Biochemist: The target is the UPF0102 protein GX691_05895 from Clostridia: MTGKRKELGREGEKAAAELLQSKGYRILEKNYRTRHGEIDMIAARGSLLVFVEVKTRASTRCGTPEEAVDFRKQQKIRKLAVEYLAKRAGKYYTDLRFDVASISVDAAGKIKDIRLYEGAF

The starting minibinder is: NIYVKALMKRKGLSEEQAREFYERLKKKAEELIEKHRKAEDKEDIYVFTIEDPKGRKLKGELIFSDSGEAILFLPIPVKKPRYVVILIGKSQ

Structure prediction before any mutation:
Amino acid sequence: MTGKRKELGREGEKAAAELLQSKGYRILEKNYRTRHGEIDMIAARGSLLVFVEVKTRASTRCGTPEEAVDFRKQQKIRKLAVEYLAKRAGKYYTDLRFDVASISVDAAGKIKDIRLYEGAF
Amino acid sequence: NIYVKALMKRKGLSEEQAREFYERLKKKAEELIEKHRKAEDKEDIYVFTIEDPKGRKLKGELIFSDSGEAILFLPIPVKKPRYVVILIGKSQ
């Protein structure tokens, strides 16, 4: 992994966090890990808790669903969500959503667009 | 009860309907908790079907934490997946 690719990963996650904040979300966790797996971000808005995977892509066709998170990873993220809720007693949140933040980069690796796919999985 | 309120809001139920449904959900969860307790190879996720007070059939999930907390995930009938979550297994 090159230093440029690491920097793009950090910049992408920062941009995704800023997008979520612009939509009224509070960022609770970044790069959250458990023994079951990891998730790039956990955010909240009122009683809604959102688990976000950040994906970097060169391009995406308009209107095409993203196959960003396979079923096995979806189950790991569900377990991670349960661990997070159990740790916090679960009393603060009554709604859950799983999102993908898609980051489009050009050939030079410059971020050209960020899209939030709500309820992607 | 925040879960009854969430059910009222997200499923369009009266308070009476939401309380009745909440109790049926708890009963289903208790059945699955007992199944989980007795299992030799414990599963982390149990899928079940339940009918809400408006006659809609929902596929829910009951998911166990490492410490044994059970959390119920109920899909909301919206364009994109969203879940009502209910913590099962209260103190006392």

Structural biologist: All structures here are computed, and each change in binding reflects a model's assessment of the interface, not a measurement.

Biochemist: What does Ser65Ala + Asp66Glu do to the starting design, our template?

Structural biologist: It is predicted to impair binding. Binder position 65 only grazes the target either way. In the adjoining loop, Asp66 forms salt bridges with the target's Arg35 and Lys79, whereas the longer glutamate keeps only the one to Arg35. The shorter acid may fit better between them.

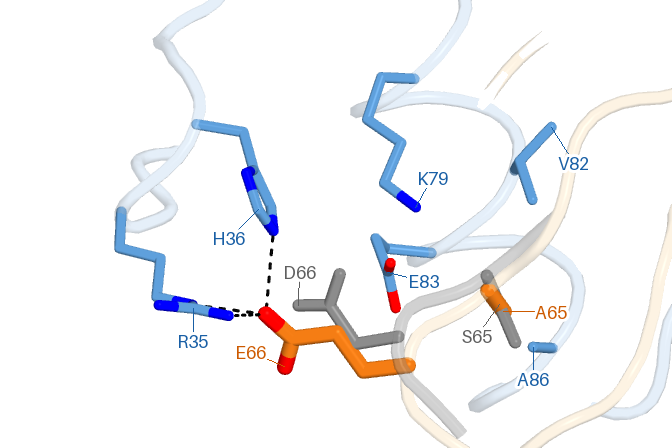
Ser65Ala + Asp66Glu is shown with old side chains gray, new ones orange, and target residues, including Arg35, His36 and Lys79, blue. The close-ups each come from a single predicted structure, whose polar contacts are dashed; some don't hold up in repeat predictions, and the text doesn't count them.

Biochemist: How about Phe73Tyr + Tyr83Arg?

Structural biologist: That ranks worse. Both original strand residues lie against the target's hydrophobic Leu96 and Phe98. Tyr73 gains a hydrogen bond to target Arg78 but leaves Val82 and Leu96, while Arg83 loses the old tyrosine's packing and hydrogen bonds. The binder shifts, and its first helix loses contacts too.

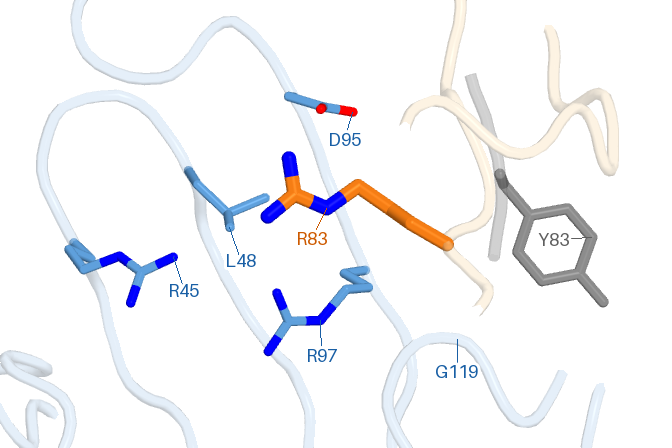
Tyr83Arg appears near target Asp95 and Gly119, with the old binder overlaid on the new pose.

Biochemist: And Tyr83Ile + Val85Asn?

Structural biologist: The pair is predicted to destabilize the complex. These positions on the binder's fourth strand make backbone hydrogen bonds with target Leu96 and Thr94, and both links disappear. Polar Asn85 also gives up most of valine's packing, so the strand probably sits less securely.

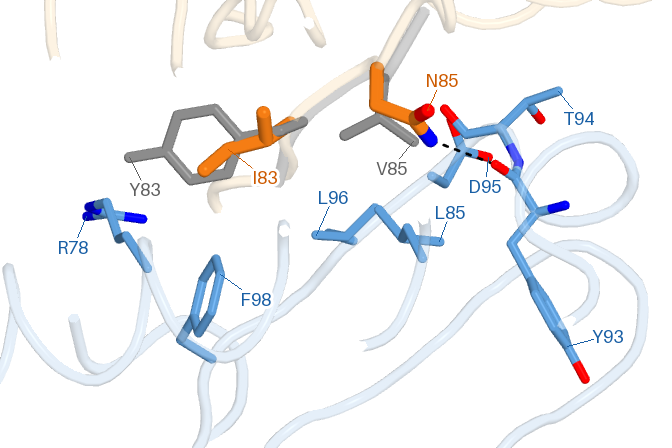
Tyr83Ile + Val85Asn faces target Leu85, Thr94, Leu96 and Phe98.

Biochemist: What comes of Glu61Gln + Phe64Tyr?

Structural biologist: It is predicted to be neutral, so the template stays. On the binder's second strand, Gln61 gives up a salt bridge to target Arg78, which suggests that bridge is dispensable. Position 64 bonds to target Lys79 through its backbone, as tyrosine still does.

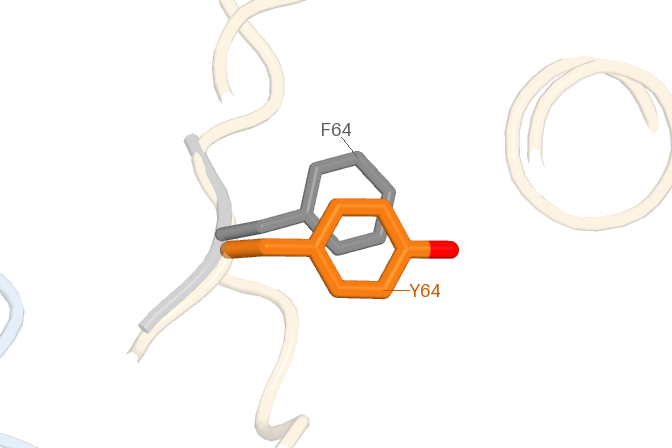
Phe64Tyr is shown with no target residue near enough to draw.

Biochemist: What about Ile2Glu + Ser91Asn?

Structural biologist: This step is predicted to be harmful. Ile2, in the binder's first helix, rests against target Lys91 and Thr94, which glutamate hardly reaches. Binder loop position 91 has no lasting contact in either form, so losing the hydrophobic helix residue is the likelier cause, though the swaps are not separated.

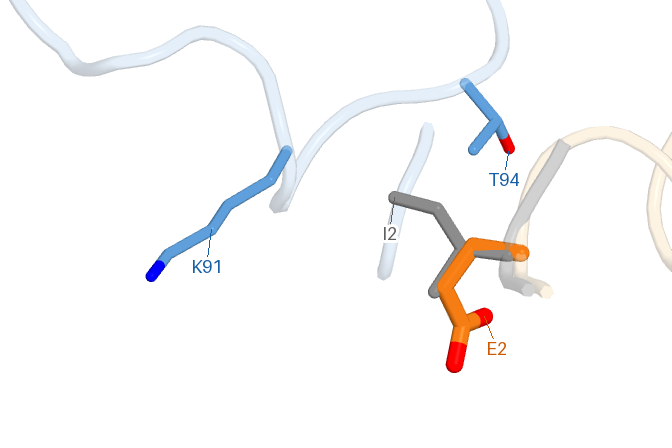
Ile2Glu is drawn beside target Lys91 and Thr94.

Biochemist: How does Ile45Ser + Tyr83Asn fare?

Structural biologist: It ranks about level and is not kept. Ser45, on the binder's first strand, loses touch with target Gln75. Asn83 drops the ring packing and the bond to target Arg78 but preserves the backbone link to Leu96. A new salt bridge from binder Lys80 to target Glu118 may compensate.

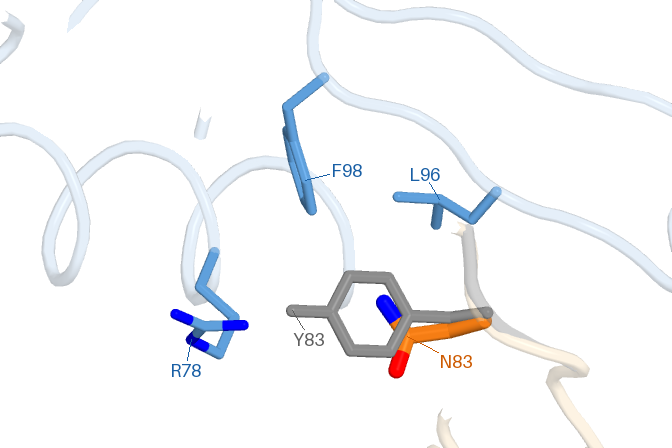
Tyr83Asn is shown with target Arg78, Leu96 and Phe98.

Biochemist: And Arg82Tyr + Val85Gln?

Structural biologist: Together they are predicted to be deleterious. Tyrosine at binder loop position 82 still lies against the target but cannot replace arginine's salt bridge to Asp95. Gln85 adds hydrogen bonds to the target backbone at Gly90 and Tyr93. Such bonds need not pay off, since polar groups must shed water to form them.

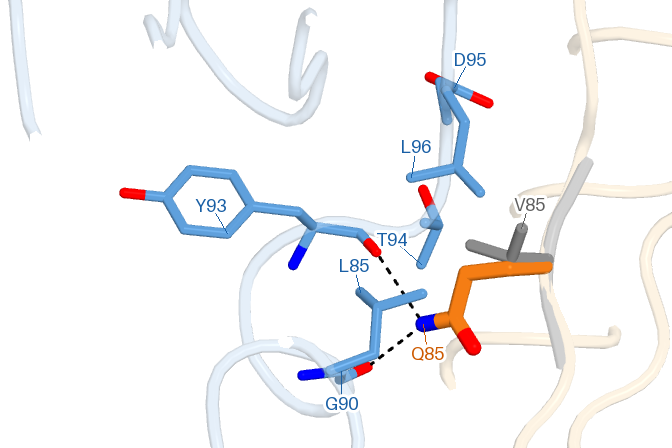
Val85Gln sits among target Leu85, Gly90, Tyr93 and Thr94.

Biochemist: What happens with Tyr3Arg + Ile63Val?

Structural biologist: The variant ranks worse. In the binder's helix, Arg3 loses tyrosine's snug contact with target Thr94. On the second strand, Val63 is a carbon smaller than isoleucine and reaches target Val82 but no longer Arg78. Either loss could matter.

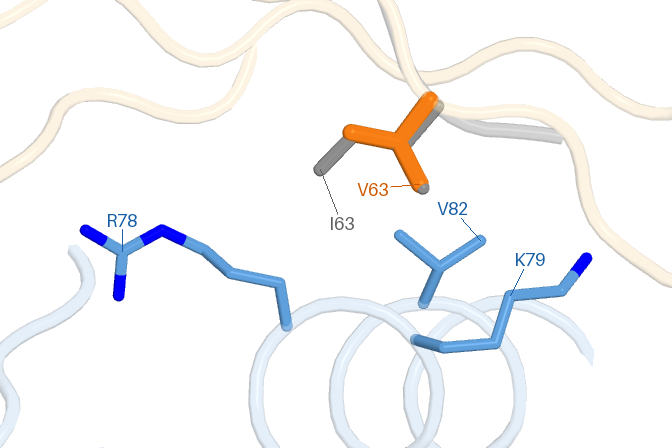
Ile63Val is shown opposite target Arg78, Lys79 and Val82.

Biochemist: How about Arg10His + Asp44Tyr?

Structural biologist: This is predicted to improve binding and becomes the template. In the binder's helix, His10 replaces a salt bridge to target Asp95 with a hydrogen bond. Loop residue Tyr44 also surrenders a salt bridge but stays against target Lys79, whose long hydrocarbon stem can suit a ring. Binder Pro81 gains contact with target Phe121. Packing may outweigh the lost charge pairs, but neither swap can be credited alone.

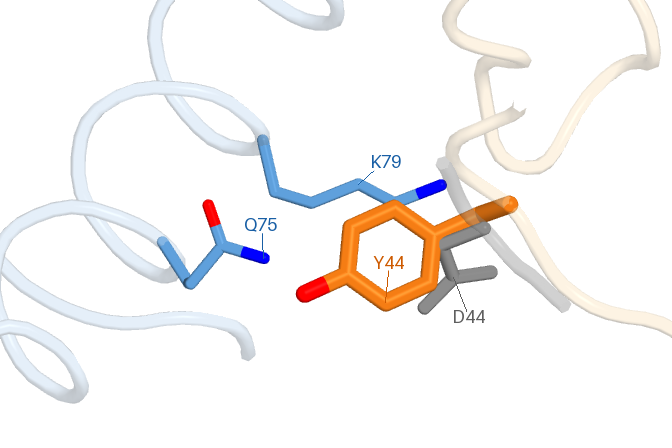
Asp44Tyr appears beside target Gln75 and Lys79.

Biochemist: From that template, what does Ala6Asp + Ile63Val do?

Structural biologist: It ranks far worse. Asp6, in the binder's helix, still meets target Thr94, but puts a charge where a small methyl group sat. Val63 again falls short of target Arg78, and binder Phe64 loses its backbone bond to target Lys79. Partly burying an acid may add to the cost of thinner packing.

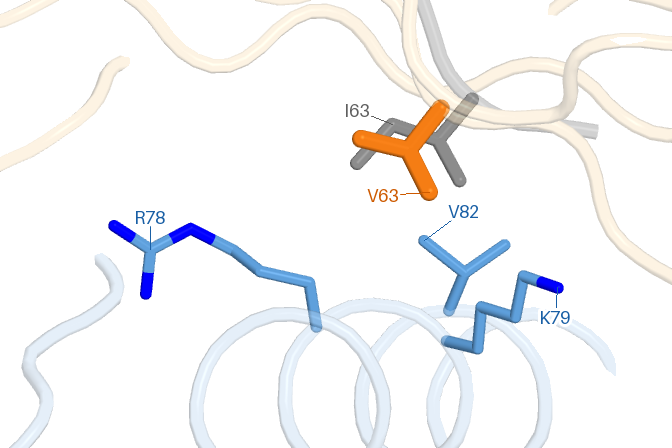
Ile63Val is drawn with target Arg78, Lys79 and Val82.

Biochemist: And His10Asn + Tyr44Glu?

Structural biologist: That is predicted to impair binding. The smaller Asn10 no longer holds target Asp95, and binder Pro81 leaves target Phe121. Glu44 touches target Lys79 without forming a salt bridge, so a nearby opposite charge does not guarantee one.

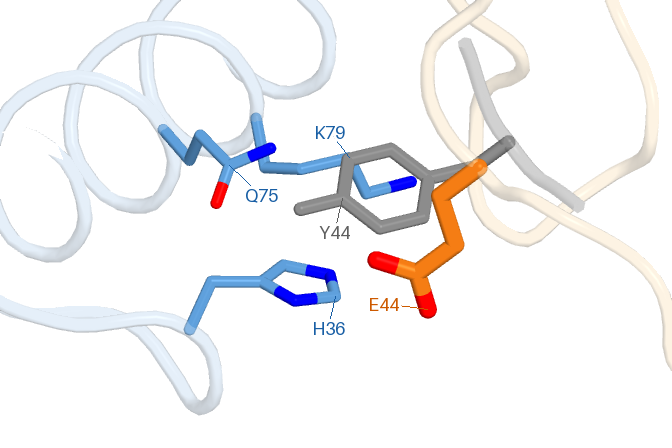
Tyr44Glu is shown near target His36, Gln75 and Lys79.

Biochemist: What comes of His10Lys + Lys80Asn?

Structural biologist: The step is predicted to be harmless, but it is not carried forward. Lys10 restores a salt bridge to target Asp95, while binder loop position 80 moves from target Gly119 to Glu118. Binder Pro81 again leaves target Phe121, so gains and losses may cancel.

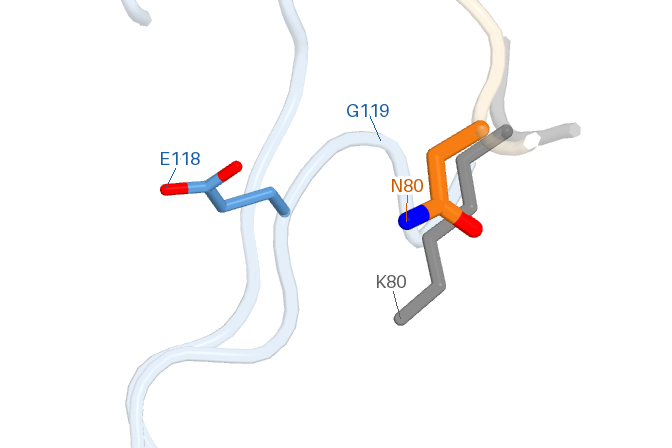
Lys80Asn lies beside target Glu118 and Gly119.

Biochemist: How does Ile71Phe + Tyr83Asp fare?

Structural biologist: It is predicted to destabilize the complex. Phe71, on the binder's third strand, keeps target Val82 and Leu85 and adds Ala86, which binder Glu69 lets go. Asp83 forms a salt bridge with target Arg78 but no longer covers Phe98. The charge pair may be a poor trade, or the bulkier Phe71 may disturb its neighbors.

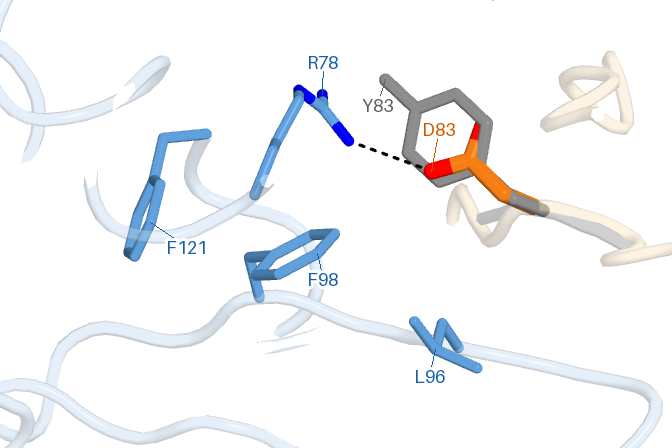
Tyr83Asp faces target Arg78, Leu96, Phe98 and Phe121.

Biochemist: What about Arg82Asn + Tyr83Gln?

Structural biologist: These swaps are predicted to be strongly deleterious. Asn82 loses the salt bridge to target Asp95 and the close contact with Leu48. Gln83 keeps its backbone link but releases target Arg78 and Phe98, and binder Phe73 comes off Phe98 too. Weakening adjacent anchors together probably leaves little to compensate.

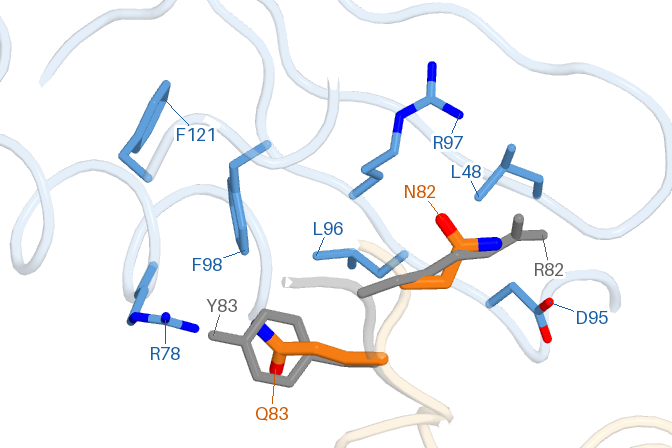
Arg82Asn + Tyr83Gln appears with target Leu48, Arg78, Asp95 and Phe98.

Biochemist: And Lys11Met + Leu87Phe?

Structural biologist: The pair is predicted to be beneficial and gives the new template. Binder helix position 11 has no lasting target contact either way. Neither has Leu87, on the fourth strand, but the larger phenylalanine reaches target Leu85, Ala86, Gly90 and Lys91. Extending the packed surface is the likely explanation, though Met11 could contribute indirectly.

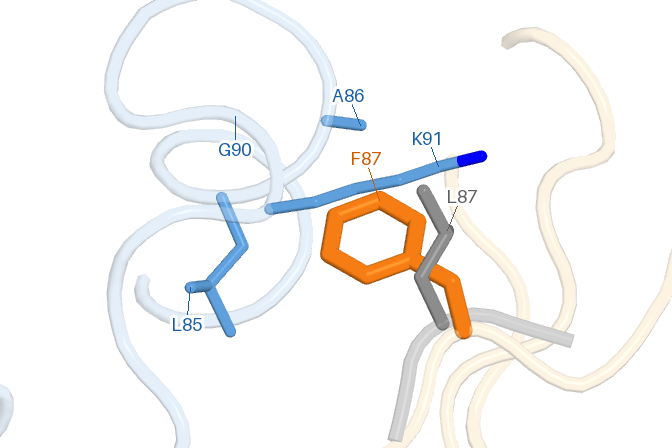
Leu87Phe is shown against target Leu85, Ala86, Gly90 and Lys91.

Biochemist: What does Ile2Leu + His10Phe do to that template?

Structural biologist: It ranks about the same and is set aside. Leu2 keeps target Lys91 and adds Thr94, while Phe10 leans on target Asp95 as histidine now does. Similar shapes seem to do similar work here.

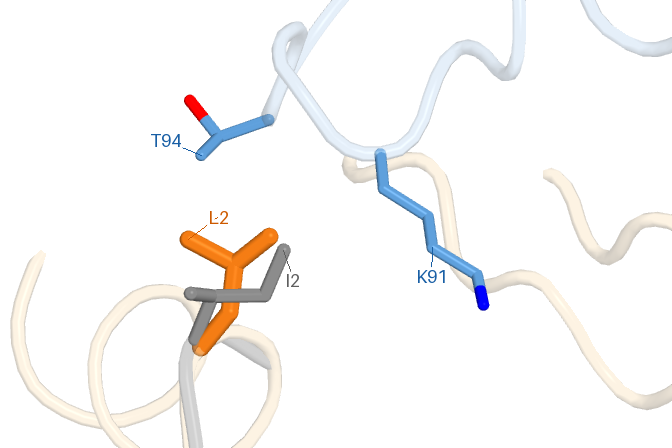
Ile2Leu is drawn beside target Lys91 and Thr94.

Biochemist: How about Asp66Asn + Tyr83Phe?

Structural biologist: That step is predicted to be harmful. Uncharged Asn66 makes hydrogen bonds to target His36 and Lys79 but loses the salt bridge to Arg35. Phe83 stays on target Phe98 without the hydroxyl that bonded to Arg78. Several binder residues also leave target Leu85, so the cost may be both polar and hydrophobic.

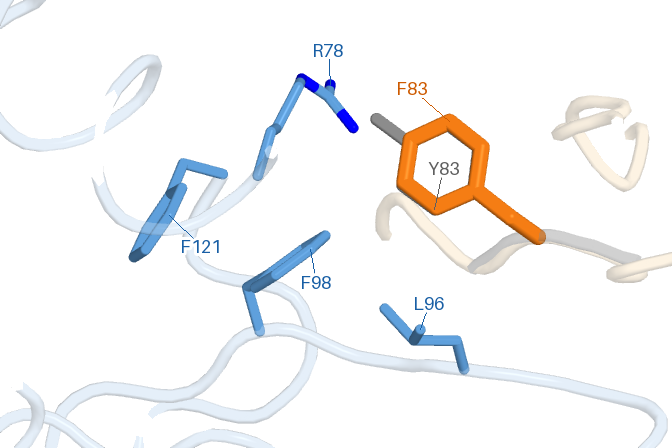
Tyr83Phe sits among target Arg78, Leu96, Phe98 and Phe121.

Biochemist: What happens with His10Tyr + Tyr83Leu?

Structural biologist: The variant ranks far worse. Tyr10 adds a hydrogen bond to target Asp95. Leu83 keeps its backbone link and touches target Phe98, but cannot bond to Arg78. Binder Ile45 and Glu61 lose packing against that arginine, and binder Phe73 leaves Phe98. This suggests a looser center, though it doesn't fully explain so large a drop.

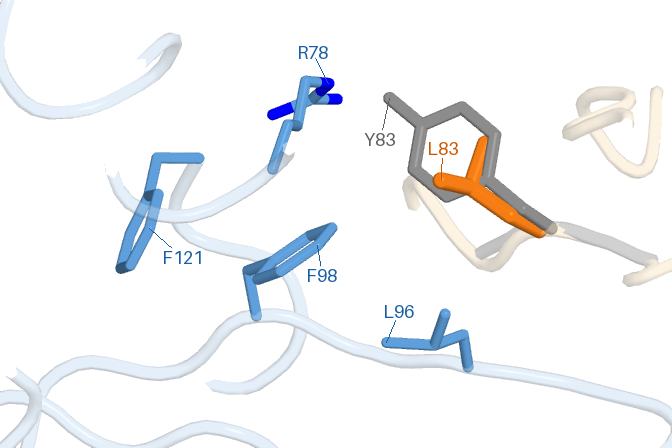
Tyr83Leu is shown with target Arg78, Leu96, Phe98 and Phe121.

Biochemist: And Ile2Leu + Glu61His?

Structural biologist: It is predicted to be neutral, and the template stands. Leu2 only brushes the target here. His61 lies against target Arg78 without a salt bridge, and binder Tyr83 loses its bond to that arginine, so neither interaction looks essential. Extra packing by binder Phe73 may offset them.

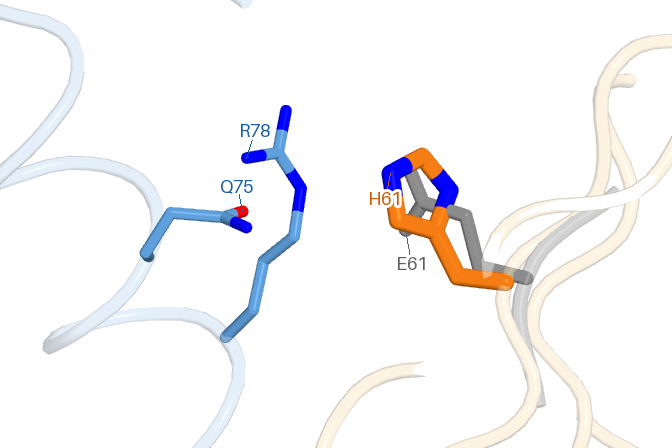
Glu61His appears near target Gln75 and Arg78.

Biochemist: Which design comes out best overall?

Structural biologist: The one carrying Arg10His + Lys11Met + Asp44Tyr + Leu87Phe, which ranks far better than the start and has a confidently predicted interface. Its sequence is: NIYVKALMKHMGLSEEQAREFYERLKKKAEELIEKHRKAEDKEYIYVFTIEDPKGRKLKGELIFSDSGEAILFLPIPVKKPRYVVIFIGKSQ

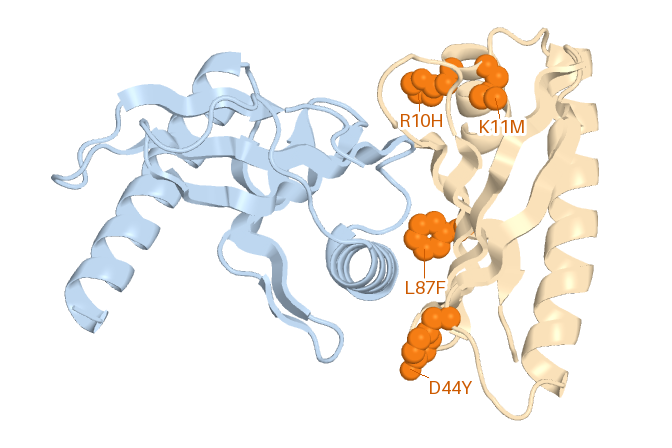
The final complex has the target in pale blue and the binder in pale orange, with side chains changed from the start as orange spheres.

Biochemist: So what does this target want from a binder?

Structural biologist: The predictions favor a paired strand surrounded by hydrophobic packing. Binder Tyr83 and Val85 supply backbone bonds to target Leu96 and Thr94. Binder Ile63, Ile71, Phe73 and Tyr83 cover the patch formed by target Val82, Leu85, Leu96 and Phe98, with aromatic rings at binder positions 44 and 87 flanking it. The favored charges are binder Asp66, facing target Arg35, and binder Arg82, facing target Asp95.

Binder position 61 tolerates losing its charge, and position 10 accepts histidine, lysine or phenylalanine. The predictions argue against acids at binder positions 2 and 6, a smaller side chain at 63, a polar one at 85, and most replacements of Tyr83. Because every step pairs two swaps, each single-position preference remains an inference.